# Designing a nanobody against protein-glutamine glutaminase

The target is protein-glutamine glutaminase from Oxalobacteraceae.

Target sequence: MAGEVIIRHVDMGKLLTGRGNDRLVAVLGSCVGLAFLWPKGQRCALAHCVLPNAPLGENGMGARYVTQAVPSLLTAMGVTTADRPNVDVVLAGGASMFGPGSAIMQVGRQNIVAALSTLQQFGLRVACSDLGGYAGRQLLVDCGTYTCFVRPIIPPASEGRVPPPPPPPQLLRG

Starting nanobody, numbered sequentially along the chain: QVQLQESGGGLVQAGGSLRLSCAASGNISSLNIMGWYRQAPGKEREFVAAILRDGSTFYADSVKGRFTISRDNAKNTVYLQMNSLKPEDTAVYYCASISSLYWGQGTQVTVSS

Folding the sequences together gives this model.
Amino acid sequence: MAGEVIIRHVDMGKLLTGRGNDRLVAVLGSCVGLAFLWPKGQRCALAHCVLPNAPLGENGMGARYVTQAVPSLLTAMGVTTADRPNVDVVLAGGASMFGPGSAIMQVGRQNIVAALSTLQQFGLRVACSDLGGYAGRQLLVDCGTYTCFVRPIIPPASEGRVPPPPPPPQLLRG
Amino acid sequence: QVQLQESGGGLVQAGGSLRLSCAASGNISSLNIMGWYRQAPGKEREFVAAILRDGSTFYADSVKGRFTISRDNAKNTVYLQMNSLKPEDTAVYYCASISSLYWGQGTQVTVSS
């Protein structure tokens, strides 16, 4: 029998690997999603990063920080240095949740910058992206096709009213 | 396939300005993320700025407010306007297609005190 699709949610600060019928999903506001797609190794992964830079002395596996998540994804997937050219990275999220012109720190943009810097350090290319803006998005990683989809986040229903249906997910293209 | 060639580097006094150009032999309008990185002697290459196909820009904290990245698809060129230069900005500057990891050969920027 063909396997059914398996939806796996990647919570803030976590990463998951997947293959085959796995679909990895994250809801991203100021957080960034790092999706690694590796058809040759028959794996994908998604990290849900909250903050840009790991504190000094933070040396373990994890995904809370962008600088921590990139090497953690490579380790979790078993990607060697020689394999890195065969990995496509999809980078999504990093919205500005406080709007333009705010004096408040822009964590979303800082996460994007950390990702662009860290991915370069590891020799990884960004094949597709959906970055910035002022609204959150849902990122879906299809581990069977090695593709990603995004859709905007619909605000919670008004009291006593049915919200409009969400728009369909859109395939991310490079 | 895209080939990248930087120009516009040189020697400048602190507080001065330079404009770097990155000429592409291929069509850059189809490339999603173009950027600039720099490498100072004895240091690792670091991110400076990026510009997406839709015109969104992102800057390292060390250059934000002083540097401006832009692209001109008609001239097939990416620019980095560098103002209020500091000695700490001294480095080889590299143009990159971040989407495909193509790099230029680099252009030297030297900021004297």

All structures here, and all verdicts on whether binding improves, weakens or holds, are computed rather than measured.

## CDR1 and CDR3

What does Ser29Phe + Asn32Asp do to the starting design? Both sit in CDR1, where Ser29 has no stable target contact and Asn32 hydrogen-bonds to target Ser129.

Prediction: The candidate scores above the start and becomes the template, the design on which further substitutions are made. Phe29 grazes target Arg173, while Asp32 loses the hydrogen bond. These contacts do not explain the gain, and neither substitution can be credited alone.

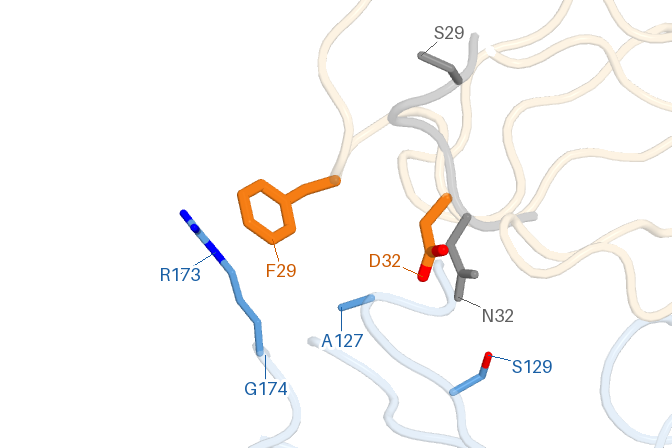
Ser29Phe + Asn32Asp near target Ser129 and Arg173, with old side chains gray, new ones orange and target residues blue. Dashes in these pictures mark polar contacts in a single prediction; the text counts only contacts that most of the models share.

How does Ile33Phe + Ser99Ile fare? Ile33 in CDR1 rests against target Val126, and Ser99 in CDR3 brushes target Arg125, Val126 and Ala127.

Prediction: It scores far below the template, with no reliable binding pose. Two enlarged side chains may crowd the same stretch of target loop.

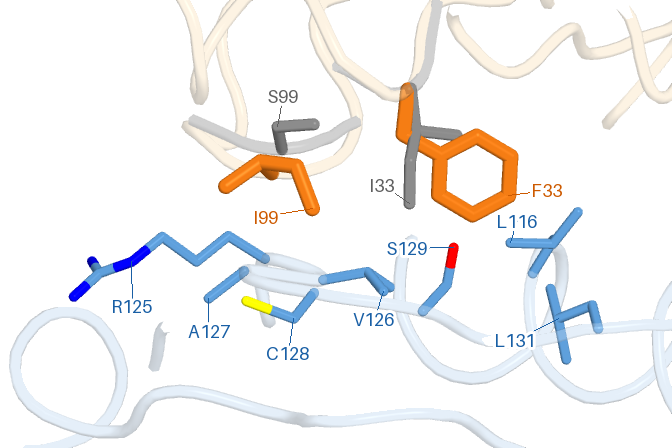
Ile33Phe + Ser99Ile laid onto the template's pose, near target Arg125, Val126 and Ala127.

What about Phe29Arg + Ser99Val? Phe29 grazes target Arg173, and Ser99 lies lightly along the target loop.

Prediction: This pair also scores far below the template. Arg29 finds no lasting partner, and Val99 keeps serine's light contacts. Charge repulsion from target Arg173 or the loss of serine's hydroxyl could contribute, but the contacts leave the cause open.

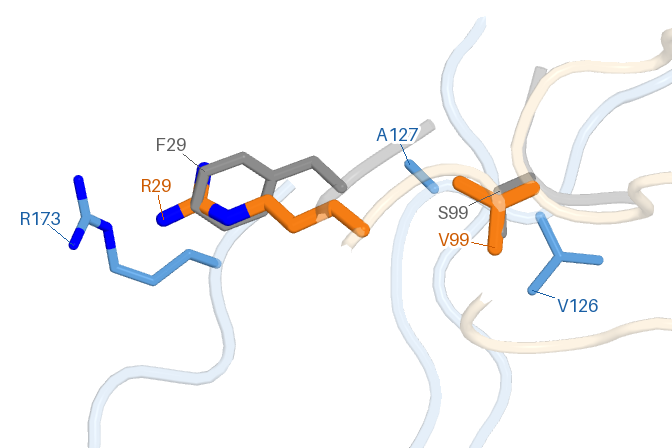
Phe29Arg + Ser99Val with target Val126, Ala127 and Arg173.

## CDR2 and the target helix

Where does Tyr59Phe + Ser100Asp land? Tyr59 in CDR2 just reaches Val113 in the target helix, and Ser100 in CDR3 skims target Arg125.

Prediction: Below the template. Both light contacts persist, and the binder's Asp32 gains a hydrogen bond to target Ser129. Asp100 forms no salt bridge with the arginine, so its charge may go unrewarded.

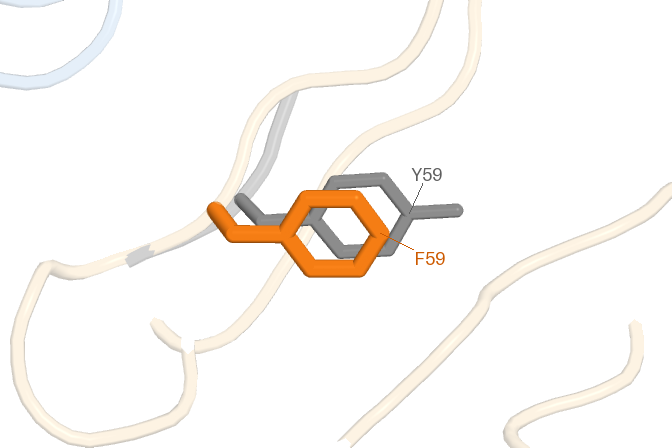
Close-up of Tyr59Phe, with no target residue near enough to be drawn.

How does Phe58Trp + Ser100Asn compare? Phe58 in CDR2 sits against target Ile112, while Ser100 skims target Arg125.

Prediction: The template scores far above it. Trp58 spreads across target Arg109, Ile112, Leu116, Leu131 and Gly132, and Asn100 still skims Arg125. Wider contact need not mean better fit, though either substitution could be responsible.

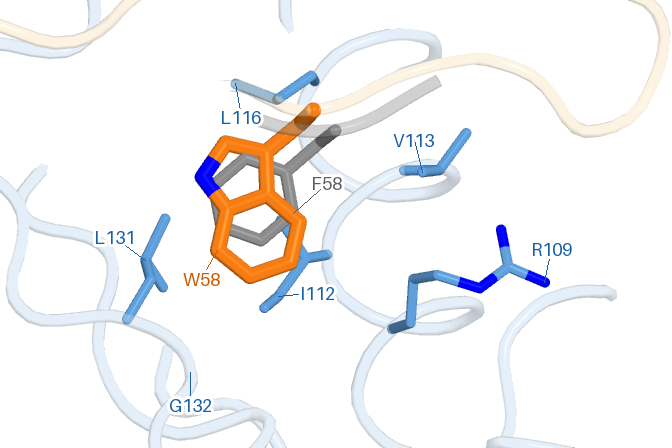
Phe58Trp among target Arg109, Ile112, Leu116, Leu131 and Gly132.

What follows from Ala50Arg + Leu101Asp? Ala50 in CDR2 lightly touches target Leu116, and Leu101 in CDR3 lies against target Gly123, Leu124 and Arg125.

Prediction: The candidate scores far below the template and cannot be placed with confidence. Both substitutions put charge where nonpolar side chains meet the target, probably at a cost in shedding water.

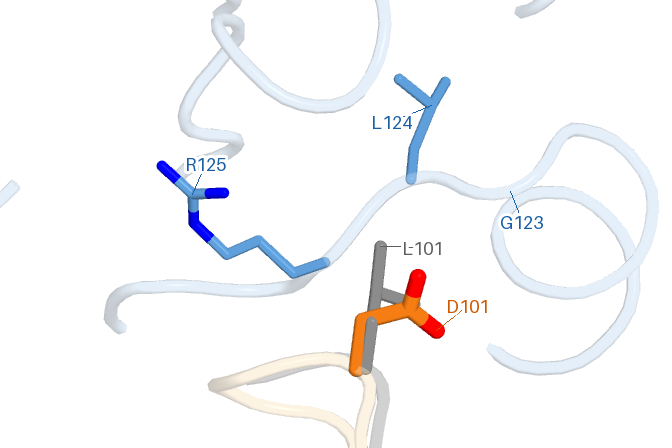
Leu101Asp laid onto the template's pose, beside target Gly123, Leu124 and Arg125.

And Phe58Gly + Ser99Asn? Phe58 covers target Ile112, and Ser99 brushes the target loop around Val126.

Prediction: Again the result is far below the template, without a dependable pose. Glycine removes a hydrophobic contact with the helix, and asparagine may fit poorly beside the loop.

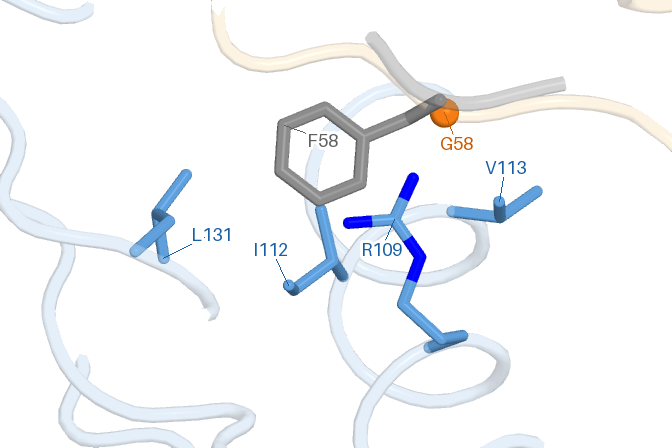
Phe58Gly with target Arg109, Ile112, Val113 and Leu131.

What happens with Ile33Leu + Tyr59Arg? Ile33 rests on target Val126, and Tyr59 just reaches target Val113.

Prediction: This candidate scores above the template and replaces it, keeping Phe29 and Asp32. Leu33 preserves the Val126 contact with a hydrophobic side chain of the same size. Arg59 hydrogen-bonds through its backbone to target Arg109, so any benefit may come from local positioning rather than charge. The two effects cannot be separated.

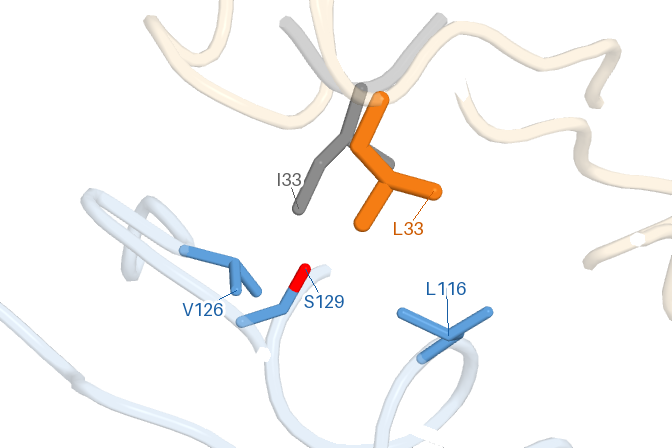
Ile33Leu near target Leu116, Val126 and Ser129.

## Around target Arg109 and Val126

How does Arg59Tyr + Ser99Leu do? Arg59 makes the backbone bond to target Arg109, and Ser99 brushes target residues 125 to 127.

Prediction: It scores far below the new template. Tyr59 returns to grazing target Val113, and Leu99 presses on target Val126 and Cys128. The binder's Leu33 and Ile98 both lose their packing against Val126, and Ile98 also loses its backbone hydrogen bond to it. Leucine seems to displace its neighbors.

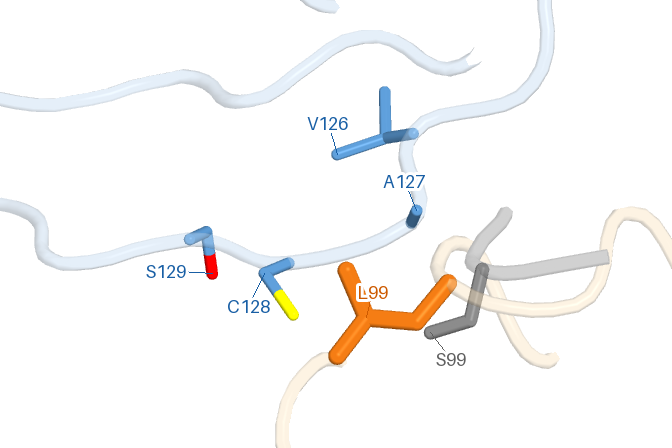
Ser99Leu beside target Val126, Ala127, Cys128 and Ser129.

What does Ser56Glu + Ser100Gly bring? Ser56 in CDR2 has no regular target partner, and Ser100 skims target Arg125.

Prediction: A result far below the template. Glu56 forms a salt bridge with target Arg109, meets Gly132 and hydrogen-bonds to the backbone of Gly133. However, Gly100 only grazes target Val126, and the backbone bond from the binder's Ile98 disappears. Glycine may loosen CDR3, or the new CDR2 contacts may shift the binder.

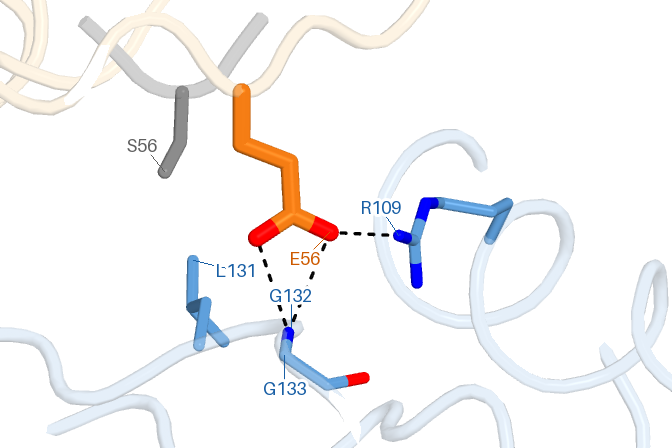
Ser56Glu with target Arg109, Leu131, Gly132 and Gly133.

What if the pair is Ser56Glu + Ser99Leu? In the template, Ser56 is free of stable contacts and Ser99 brushes the target loop.

Prediction: This too scores far below the template. Glu56 makes the same contacts, and Leu99 again occupies target Val126 and Cys128. Leu33's packing and Ile98's backbone bond are lost, along with Leu101's contact with target Gly123. The salt bridge apparently cannot compensate.

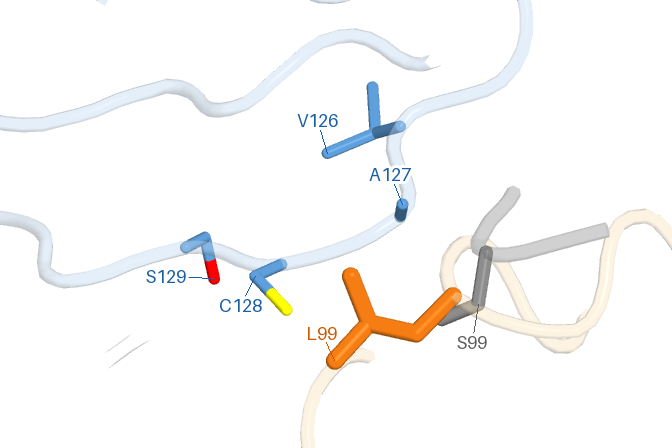
Ser99Leu against the target segment from Val126 to Ser129.

How about Ser30Tyr + Ser99Leu? Ser30 in CDR1 makes no consistent target contact, while Ser99 lies near target Val126.

Prediction: The template stays far above it. Tyr30 finds no partner either, and Leu99 settles as before, with the same three losses. That repetition points toward the leucine.

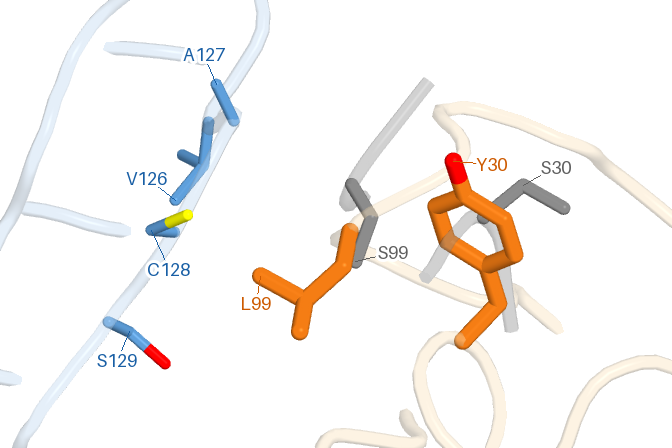
Ser30Tyr + Ser99Leu with target Val126, Ala127, Cys128 and Ser129.

Where does Thr57Ala + Ser99Leu fall? Thr57 in CDR2 lacks a stable target contact, and Ser99 touches the loop lightly.

Prediction: Far below the template. Ala57 grazes target Arg109, and the binder's Leu52 gains contact with target Leu131. With Leu99 on target Val126 and Cys128, Leu33's packing and Ile98's bond vanish again, as does framework Tyr37's hydrogen bond to the backbone of target Leu116. The disturbance seems to reach the helix.

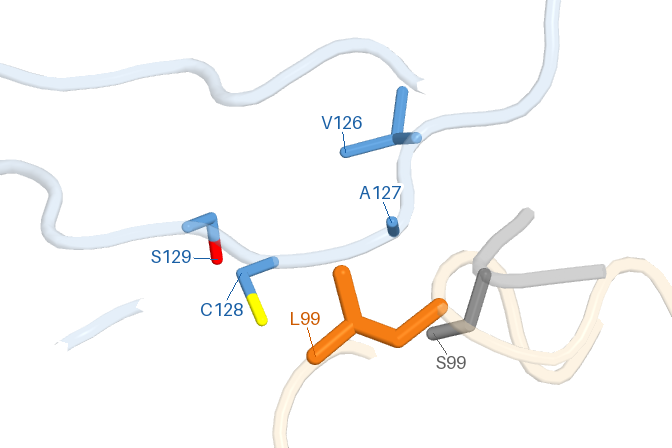
Ser99Leu next to target Val126 and Cys128.

## CDR3 at target Gly123 to Arg125

What comes of Leu33Ser + Leu101Trp? Leu33 rests on target Val126, and Leu101 covers target Gly123, Leu124 and Arg125.

Prediction: The candidate scores far below the template. Trp101 contacts target Gln120, Leu124 and Arg125 and hydrogen-bonds to the Leu124 backbone, while Ser33 only grazes target Ser129. Losing hydrophobic cover on Val126 may outweigh those gains, or tryptophan may itself fit poorly.

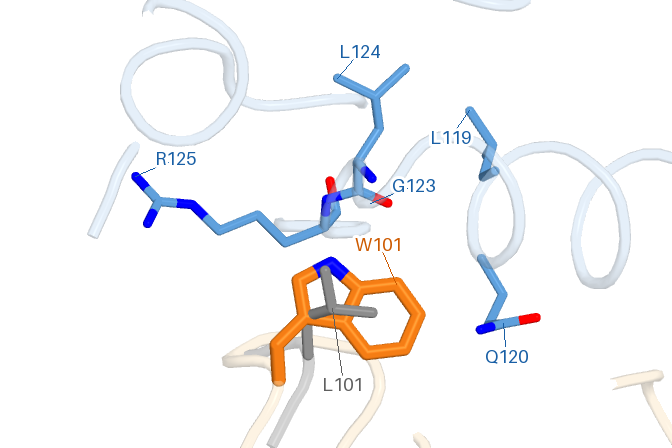
Leu101Trp among target Leu119, Gln120, Gly123, Leu124 and Arg125.

How does Ser56Glu + Leu101Gly compare? Ser56 has no settled partner, and Leu101 lies across target residues 123 to 125.

Prediction: It scores below the template. Glu56 again pairs with target Arg109, but Gly101 merely brushes target Arg125 and Val126. Leu33's packing and Ile98's backbone bond are lost, suggesting a less secure hold on the loop.

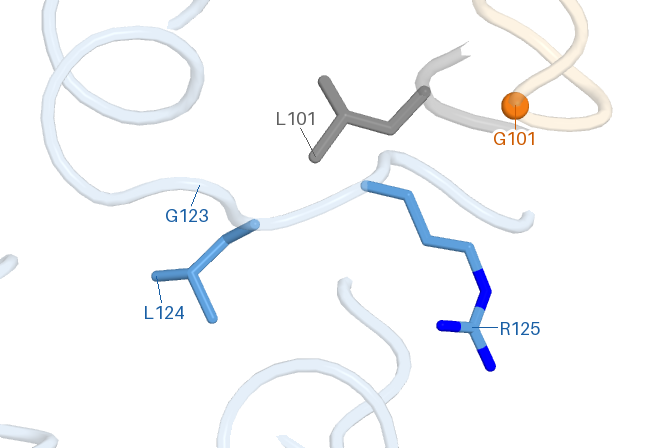
Leu101Gly beside target Gly123, Leu124 and Arg125.

## What this target wants

The best design carries Ser29Phe + Asn32Asp + Ile33Leu + Tyr59Arg. It scores above the start, and its interface is predicted with confidence.

Final sequence: QVQLQESGGGLVQAGGSLRLSCAASGNIFSLDLMGWYRQAPGKEREFVAAILRDGSTFRADSVKGRFTISRDNAKNTVYLQMNSLKPEDTAVYYCASISSLYWGQGTQVTVSS

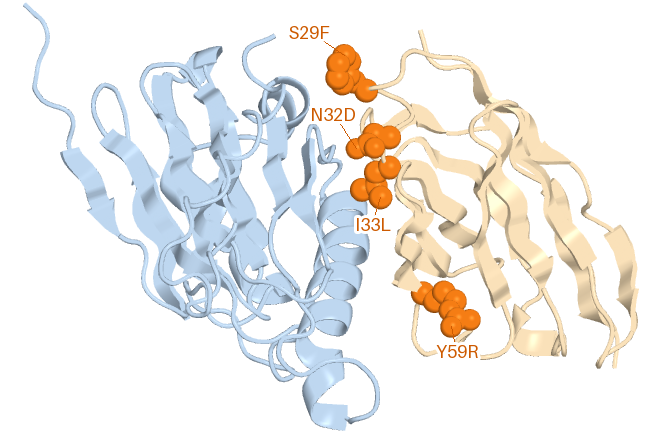
The final complex, target pale blue and binder pale orange, with side chains that differ from the start as orange spheres.

The predictions favor a binder that holds both the target helix and the following loop. On the helix, the modelled interface relies on aromatic side chains: Phe47 against target Val113, Leu116 and Ser117, Phe58 against Ile112, and Tyr37 and Trp103 against Gln120. Tyr37 and the backbone of Arg59 add hydrogen bonds. Of these, only positions 58 and 59 were varied.

On the loop, the predictions favor medium-sized aliphatic side chains: Leu33 and Ile98 on target Val126, and Leu101 across Gly123 to Arg125. Every candidate seen to lose Ile98's backbone bond to Val126 scores below its template.

They also favor keeping serine at binder positions 99 and 100, although all substitutions came in pairs, so single effects remain inferences. They disfavor bulk at 99, charge at 50 and 101, and much larger or smaller side chains at 33, 58 and 101. Added contacts, even Glu56's salt bridge, bring no predicted gain when the hold on Val126 is weakened.